Substitutions in a nanobody directed at a Roseibium STAS domain

The target was a STAS domain-containing protein from Roseibium: MNTDNIADEGSVFSLPEQCDLAAAALVHSTLVELLSGPVLEIDAGRVERCSTSVAQILLAASKEVDDQGGKMNVRNMTPAFLKCFEDLGLAQNVKIWE

The starting nanobody, numbered sequentially rather than by an antibody scheme, was: QVQLQESGGGLVQAGGSLRLSCTVSGRILSYHALGWFRQAAGKGREFVAAMRLINGNTYHTDSVKGRFTISKDSAKNTMYLQMNSLKPEDTAVYYCAHAEYWDPSSFEGLEINWGQGTQVTVSS

Predicted complex (target, then binder):
């Protein structure tokens, strides 16, 4: 099987544990580079804190993927992740990404 | 766990060239970045160059742009730093680095793993 450890692995983007304002720029720049593909896989399983800034970035990424005819999926959503979107009135968006 | 091993450091005359190698082991995802930092004696560690793996985009600090080139050989799990037109101020310990989250606009990263470093000394 694959012995290449550089760049040949899957494109699942794992959100950091602290998805706060300080992490937003890093999340944004990484997602911009991932948006070249038709499917965007995101793992939220480490998220213990999620901010409005990161939520807005995910909404924008979802729209961009949808506009390209693709799909954004978010797996392993934590209670903190879900609460962030619920507090913003965005529970419908989260269900679409499941 | 990502492990990084640098090699290729040494003593070289000003104007000369040197190629550093970084062998990478462990699982690396396509959105991660690999890069090089350096630390001169008595100074902090500074960014030199990086590559975003998903698209191959490379980034270099201004002082090395045009002289240093970052590249990779995926078949050998190795990243390189080709250093040309070396100057005495390039003297430093060079570190290979891996970052899960990295911002090319600020050259800052999160969850960075470091190699042990290799000494590069440029004599006048």
């Amino acid at each position: 099987m694959n012995t290449d450890n550089i760049a040949d692995e899957g494109s699942v983007f794992s959100l950091p544990e602290q998805c706060d304002l300080a992490a937003a720029a890093l999340v944004h720049s990484t997602l911009v580079e991932l948006l070249s593909g038709p499917v965007l896989e995101i793992d939220a399983g480490r998220v213990e804190r999620c901010s409005t800034s990161v939520a807005q970035i995910l909404l924008a990424a979802s729209k961009e993927v949808d506009d390209q005819g693709g799909k954004m999926n978010v797996r392993n959503m934590t209670p903190a992740f879900l609460k962030c979107f619920e507090d913003l009135g965005l529970a419908q968006n989260v269900k679409i990404w499941e | 766990q990502v492990q990084l091993q640098e090699s290729g450091g040494g003593l070289v005359q000003a104007g000369g060239s040197l190629r550093l190698s970084c062998t990478v082991s462990g699982r690396i995802l396509s959105y991660h970045a690999l890069g090089w930092f350096r630390q001169a004696a008595g100074k902090g560690r500074e960014f030199v160059a990086a590559m975003r793996l998903i698209n191959g985009n490379t980034y270099h600090t201004d002082s090395v742009k045009g002289r240093f080139t970052i590249s990779k050989d995926s078949a050998k799990n190795t990243m390189y730093l080709q250093m040309n037109s070396l100057k005495p101020e390039d003297t430093a310990v060079y570190y290979c680095a891996h970052a899960e989250y990295w911002d090319p606009s600020s050259f800052e990263g999160l969850e960075i793993n470091w190699g042990q470093g290799t000494q590069v000394t440029v004599s006048s």

All structures and binding effects described here came from calculation, not from experiment.

The first variant carried Leu53→Pro in CDR2, where the leucine rested against the target's Ile6 and Ala7. Predicted affinity increased, and the variant became the incumbent, the design on which further substitutions were made and judged. Proline kept only the Ile6 contact, but elsewhere binder Ile28 formed a backbone hydrogen bond with target Ala7, binder Tyr31 met target Ser11, and binder Asn55 hydrogen-bonded to target Glu33. Binder Tyr101 lost its bond to target Arg46. Proline restricts the backbone and may have settled the neighboring loops into a better fit.

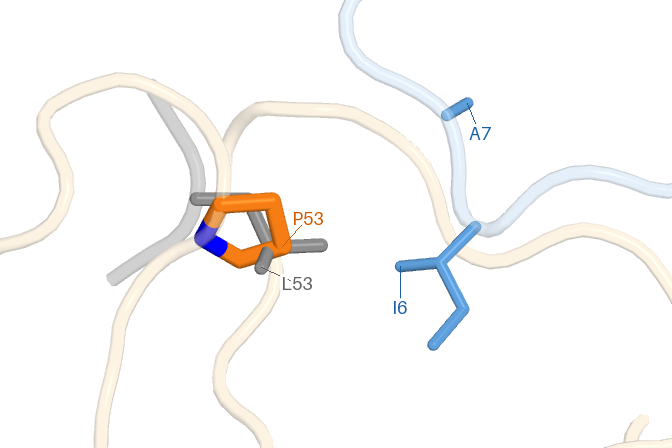
Leu53→Pro beside target Ile6 and Ala7, with the old side chain in gray, the new one in orange and target residues in blue. These views use one predicted model apiece and draw its polar contacts as dashes; a bond that most other predictions lack is treated as absent in the text.

Trp102→Phe and Phe107→Tyr were made together in CDR3. The tryptophan only grazed target Leu26, Ser29 and Thr30, and Phe107 had no lasting contact. The modelled interface improved, and both substitutions were kept. Phe102 made a backbone hydrogen bond with target Thr30, while Tyr107 stayed unengaged. Target Arg46 regained its bond to binder Tyr101 but lost a salt bridge to binder Glu111. A smaller ring at 102 may have seated the loop better against the target helix, although neither substitution was tested alone.

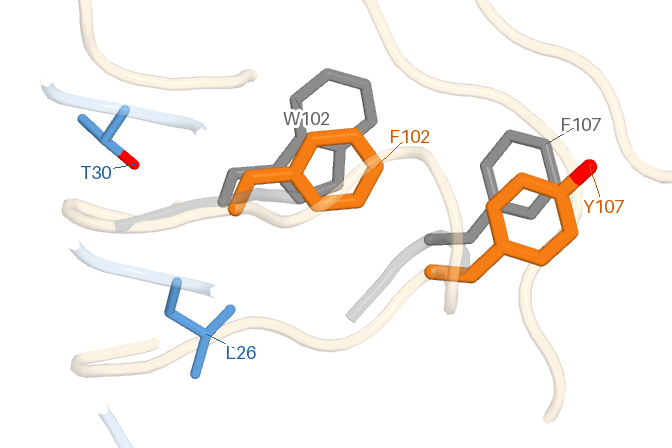
Trp102→Phe and Phe107→Tyr, with target Leu26 and Thr30.

Asp103→Tyr replaced a CDR3 aspartate that lay against target Ser29 and hydrogen-bonded to it. Computed binding went down sharply, and the incumbent stood. The complex could not be modelled reliably, so the new contacts were unknown. The bulky ring may have been hard to fit beside the helix, or the acidic group may have been needed.

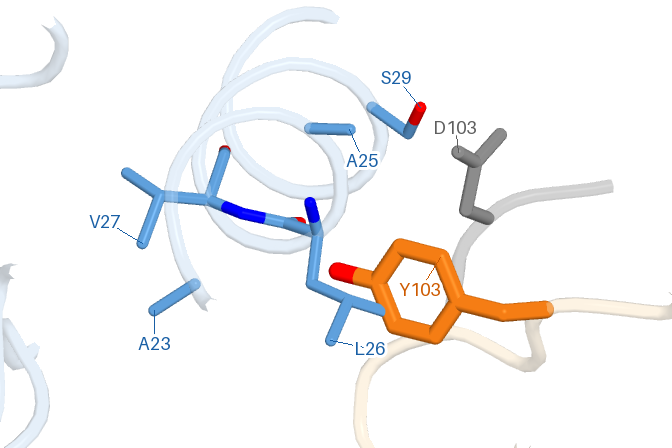
Asp103→Tyr laid onto the earlier design's pose, with target Ala25, Leu26 and Ser29.

In CDR1, Leu29→Arg changed a residue that merely brushed target Ala7. Predicted binding was stronger, and the arginine joined the incumbent. It made light contact with target Ala7, Glu9, Gly10 and Val12. A long, positive side chain plausibly suited a loop bearing a glutamate, but no salt bridge appeared, and such faint contacts did not fully explain the gain.

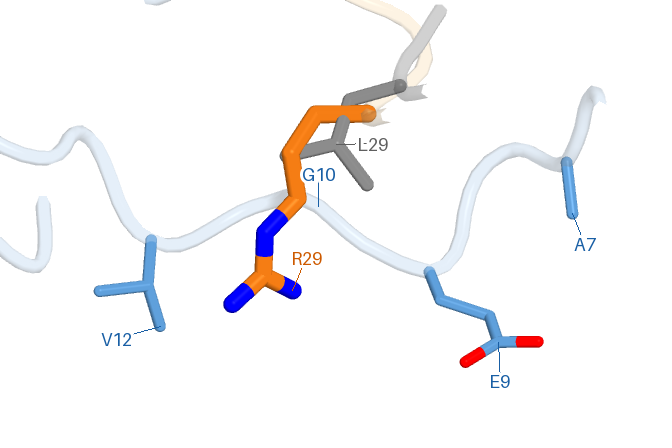
Leu29→Arg, with target Ala7, Glu9, Gly10 and Val12.

Tyr101→Gln altered a CDR3 residue that nestled among target Phe13, Pro16, Leu26 and Thr30 and hydrogen-bonded to Arg46 and the backbone of Ser14. Predicted affinity decreased greatly, and the variant was discarded. No dependable arrangement of the two proteins emerged. Glutamine can form hydrogen bonds, but probably could not cover this largely nonpolar patch as a ring did.

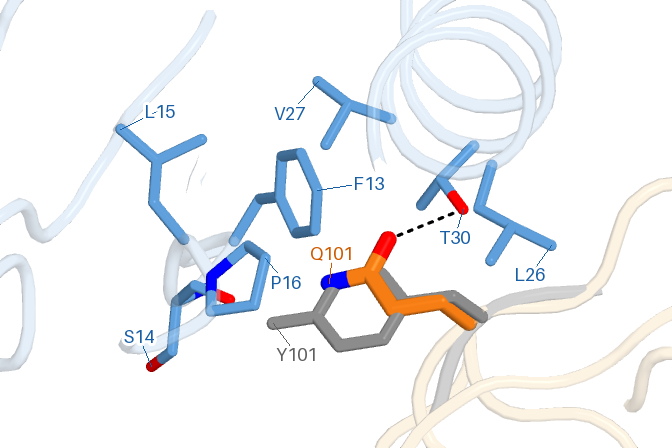
Tyr101→Gln, with target Phe13, Ser14, Pro16, Leu26 and Thr30.

The next variant combined Ile28→Trp in CDR1 with Glu100→Ser in CDR3. The isoleucine touched target Ile6 and shared a backbone hydrogen bond with Asn5, while the glutamate formed a salt bridge with target Arg46. Computed binding went up, making this the new incumbent. Trp28 had no persistent partner, Ser100 only skimmed target Thr30, and binder Pro53 and Lys72 let go of target Ile6. However, binder Arg29 gained a hydrogen bond to the backbone of target Val12, and binder Glu111 took over the salt bridge to Arg46. Contacts with the target's N-terminal segment thus seemed dispensable, though the gain could not be assigned to either substitution.

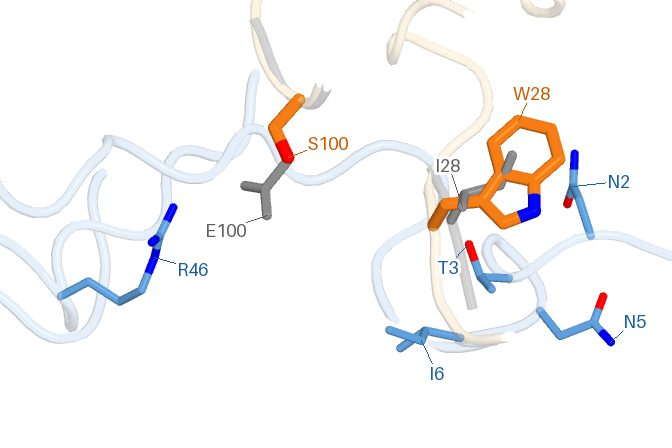
Ile28→Trp and Glu100→Ser, with target Asn5, Ile6 and Arg46.

Tyr31→Phe was then paired with Tyr101→Leu. Tyr31, in CDR1, hydrogen-bonded to the target backbone at Val12 and Ser14 and lay against Phe13, Thr30 and Leu34, while Tyr101 occupied the adjoining patch. The modelled interface deteriorated severely, leaving no credible complex, and neither substitution was kept. Both replacements were hydrophobic but lacked a hydroxyl, which suggested that nonpolar bulk was insufficient at one or both sites.

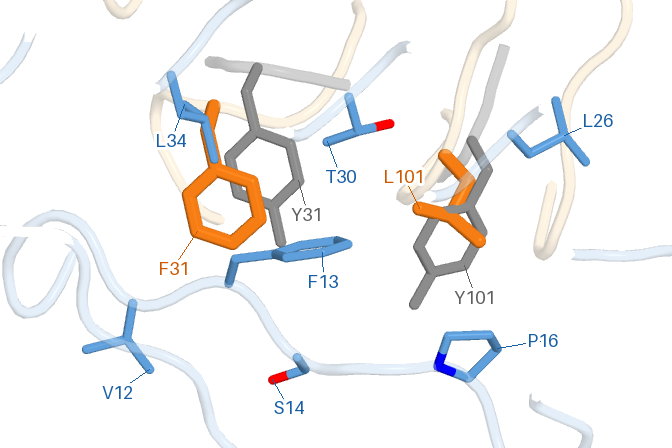
Tyr31→Phe and Tyr101→Leu, with target Val12, Phe13, Ser14, Leu26, Thr30 and Leu34.

Tyr31→Val, made alone, replaced the tyrosine that spanned the target's Val12–Ser14 loop and its helix. Predicted binding was much weaker than the incumbent's. Valine reached only target Ser11 and Leu34. Binder Ile54 and Tyr59 picked up contacts with target Ser11 and Glu33, respectively, but binder Arg52 lost its bond to the target's Ser29 backbone, and binder Tyr101 and Phe102 lost their hold on target Thr30. The short side chain apparently could not bridge loop and helix, which unsettled its neighbors.

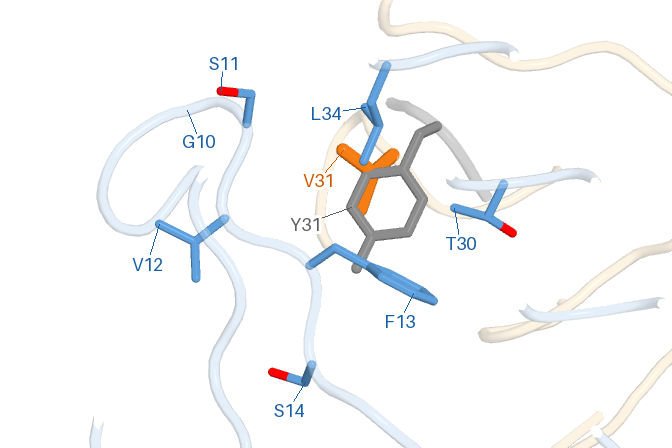
Tyr31→Val, with target Ser11, Val12, Phe13, Ser14, Thr30 and Leu34.

Ser30→Leu and Tyr101→Glu changed an unengaged CDR1 serine and the tyrosine lying among target Phe13, Pro16 and Leu26. Computed binding went far down, and the incumbent remained. The nanobody could not be placed with any certainty. Although target Arg46 offered a positive charge nearby, burying a carboxylate among nonpolar groups was probably costly. The leucine's share in the result was unknown.

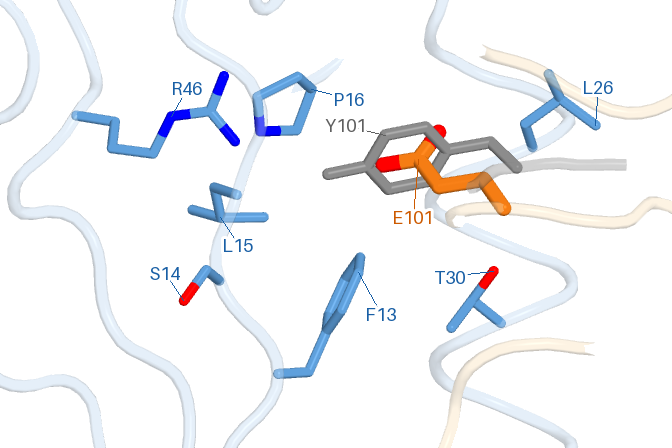
Tyr101→Glu, with target Phe13, Pro16, Leu26 and Arg46.

Tyr101→Pro exchanged the same tyrosine, with its packing and its bonds to target Ser14 and Arg46, for a compact cyclic residue. A large decrease in predicted affinity followed, with no trustworthy binding geometry, and the tyrosine stayed. Proline offered neither an aromatic face nor a hydroxyl, and it may also have distorted CDR3.

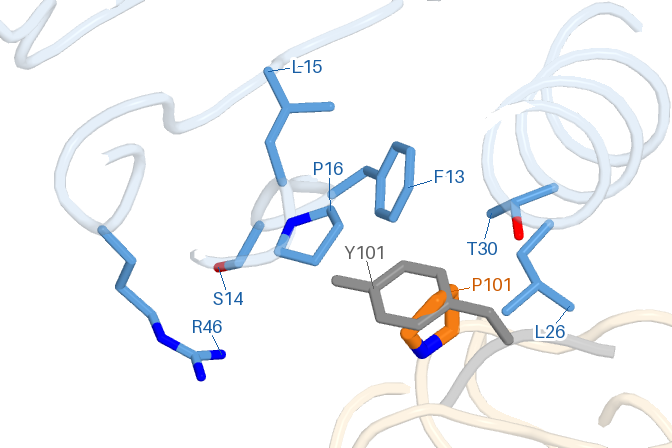
Tyr101→Pro, with target Phe13, Ser14, Pro16, Leu26 and Arg46.

Trp28→Phe and Ser30→Thr involved CDR1 residues that had no regular contact with the target. Predicted binding was essentially unchanged, so the incumbent was retained. The phenylalanine just brushed target Ile6, and the threonine found no partner. Conservative changes at these peripheral sites seemed to matter little.

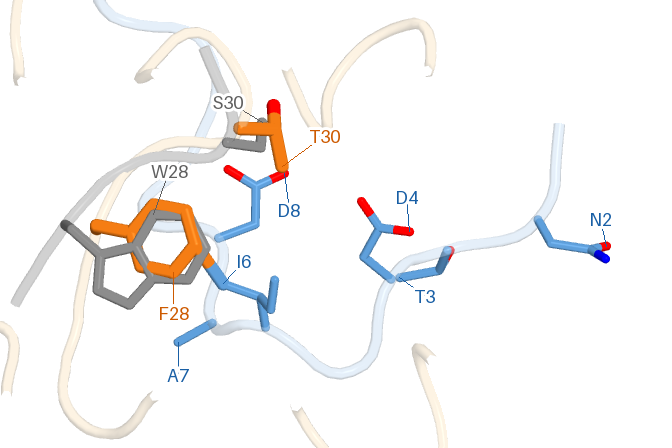
Trp28→Phe and Ser30→Thr, with target Thr3, Asp4, Ile6 and Ala7.

Arg27→His changed another CDR1 residue without a settled partner on the target. Computed binding held about level, and the substitution was not adopted. Histidine was equally unengaged, consistent with a position outside the working interface.

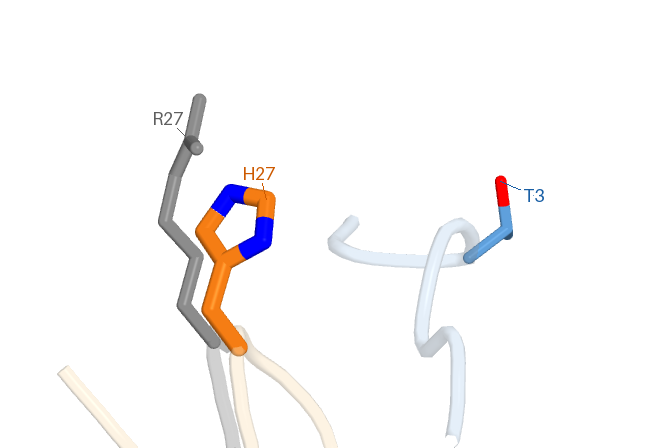
Arg27→His, with target Thr3.

Tyr31→Gln put a flexible amide in place of the side chain that touched target Phe13, Thr30 and Leu34 and bonded to the Val12 and Ser14 backbone. Relative to the incumbent, the modelled interface deteriorated greatly. Glutamine preserved the Val12 bond and the Leu34 contact but lost the rest. Binder Tyr59 and Asp103 gained hydrogen bonds to target Glu33 and Ser29, whereas binder Asn55 and Arg52 lost theirs to those respective residues, and binder Tyr101 left target Thr30. Hydrogen bonding without a ring appeared inadequate here.

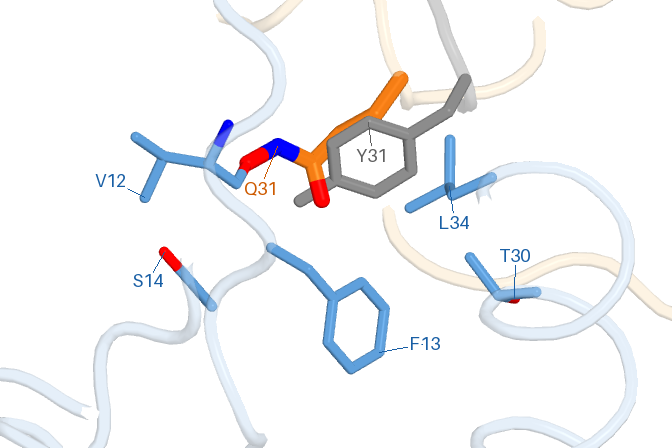
Tyr31→Gln, with target Val12, Phe13, Ser14, Thr30 and Leu34.

Asp103→Ser shortened and neutralized the CDR3 residue resting on target Ser29. Predicted affinity decreased steeply, and the aspartate was kept. Serine made only glancing contact with target Leu26 and Ser29, and the hydrogen bonds from binder Arg52 to target Ser29 and from binder Tyr101 to target Arg46 disappeared. Since large and small neutral replacements had both fared badly, crowding alone was an unlikely explanation. The carboxylate may have helped to organize the loop.

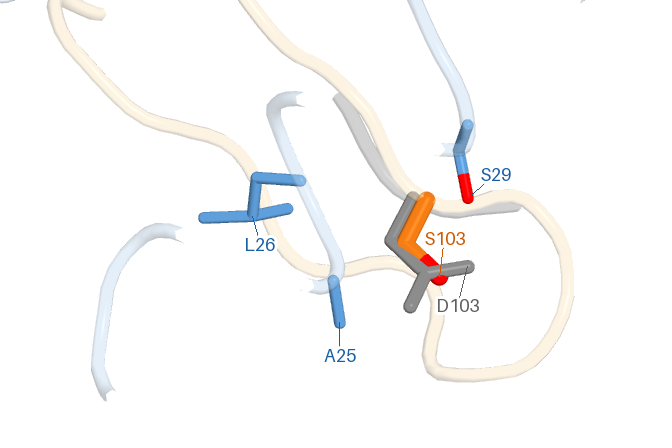
Asp103→Ser, with target Ala25, Leu26 and Ser29.

Tyr31→Phe was next combined with Asp103→Glu, altering the tyrosine bonded to the target's Val12 and Ser14 backbone and the aspartate beside target Ser29. Predicted binding was weaker, and the pair was dropped. Phe31 still lay against target Phe13 and Leu34 but made no hydrogen bonds, Glu103 shifted to target Ala25 and Leu26, and binder Tyr101 lost contact with target Thr30. The setback was smaller than with earlier replacements at either site, perhaps because both the ring and the charge survived.

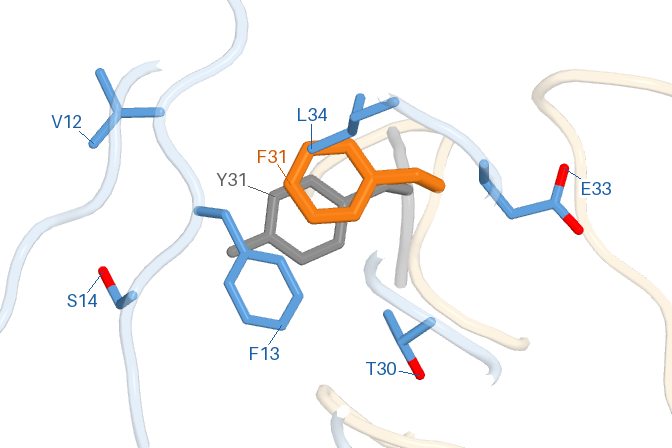
Tyr31→Phe, with target Val12, Phe13, Ser14, Thr30 and Leu34.

Leu110→Ile replaced a CDR3 leucine that leaned on target Pro16 with its isomer. Computed binding went down by a wide margin, leaving the incumbent in place. Isoleucine contacted target Leu26 instead, and binder Tyr101 lost its bond to target Arg46. Size and hydrophobicity were nearly the same, so shape was the likely cause: branching nearer the backbone may have disturbed the packing around the tyrosine.

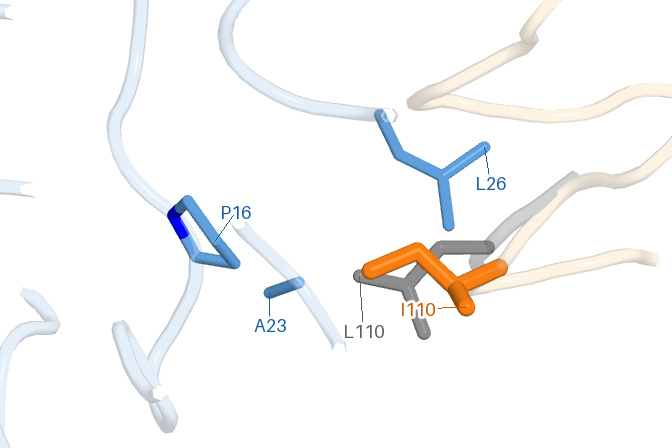
Leu110→Ile, with target Pro16, Ala23 and Leu26.

Gly26→Ile and Leu110→Glu changed a CDR1 glycine with no stable target contact and the same leucine beside target Pro16. Predicted affinity decreased heavily, and neither was carried forward. No well-defined complex was obtained. A charge probably suited the nonpolar site at 110 poorly, but loss of the flexible glycine could also have strained CDR1.

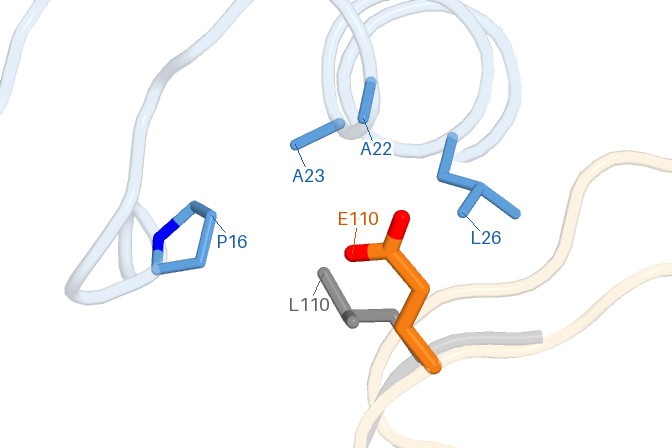
Leu110→Glu laid onto the earlier design's pose, with target Pro16, Ala22, Ala23 and Leu26.

Arg29→Leu and Tyr31→His were made together in CDR1. The arginine lay against target Val12 and bonded to its backbone, while the tyrosine linked that loop to target Thr30 and Leu34. The modelled interface deteriorated, and the incumbent held. Leu29 scarcely reached Val12. His31 kept contact with target Phe13 and Leu34 but made no backbone bonds, and binder Tyr101 again parted from target Thr30. Like phenylalanine, histidine seemed a partial stand-in for tyrosine, although its effect could not be separated from that of losing the arginine.

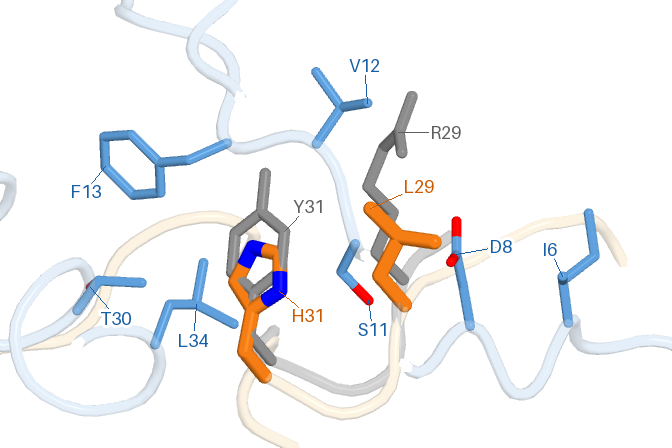
Arg29→Leu and Tyr31→His, with target Val12, Phe13, Thr30 and Leu34.

The best design overall carried Ile28→Trp, Leu29→Arg, Leu53→Pro, Glu100→Ser, Trp102→Phe and Phe107→Tyr. Its predicted binding was far stronger than that of the starting nanobody, and its interface was modelled with moderate confidence. Its sequence was: QVQLQESGGGLVQAGGSLRLSCTVSGRWRSYHALGWFRQAAGKGREFVAAMRPINGNTYHTDSVKGRFTISKDSAKNTMYLQMNSLKPEDTAVYYCAHASYFDPSSYEGLEINWGQGTQVTVSS

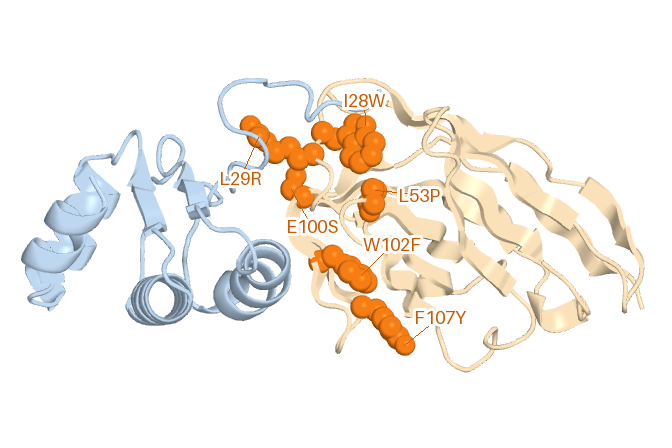
The whole final complex, with the target in pale blue, the binder in pale orange and side chains that differ from the start as orange spheres.

The predictions favored a binder that joined the target's Val12–Pro16 loop to its Leu26–Leu34 helical face through tyrosines at binder positions 31 and 101, each combining aromatic packing with hydrogen bonding to the target backbone. Around them, the preferred binder residues were leucine at 110 against target Pro16, aspartate at 103 beside target Ser29, arginine at 29 on target Val12, and proline at 53, probably for loop shape. Binder Phe102 added backbone bonds to the helix. Polar partners completed the interface, with binder Arg52 and Asn55 meeting target Glu33 and binder Glu111 meeting target Arg46, although these were never varied. Binder positions 27, 28 and 30 tolerated conservative changes. The predictions argued against replacing either tyrosine, especially with a nonaromatic residue, against removing the charge at 103, and against altering the leucine at 110, even to its isomer.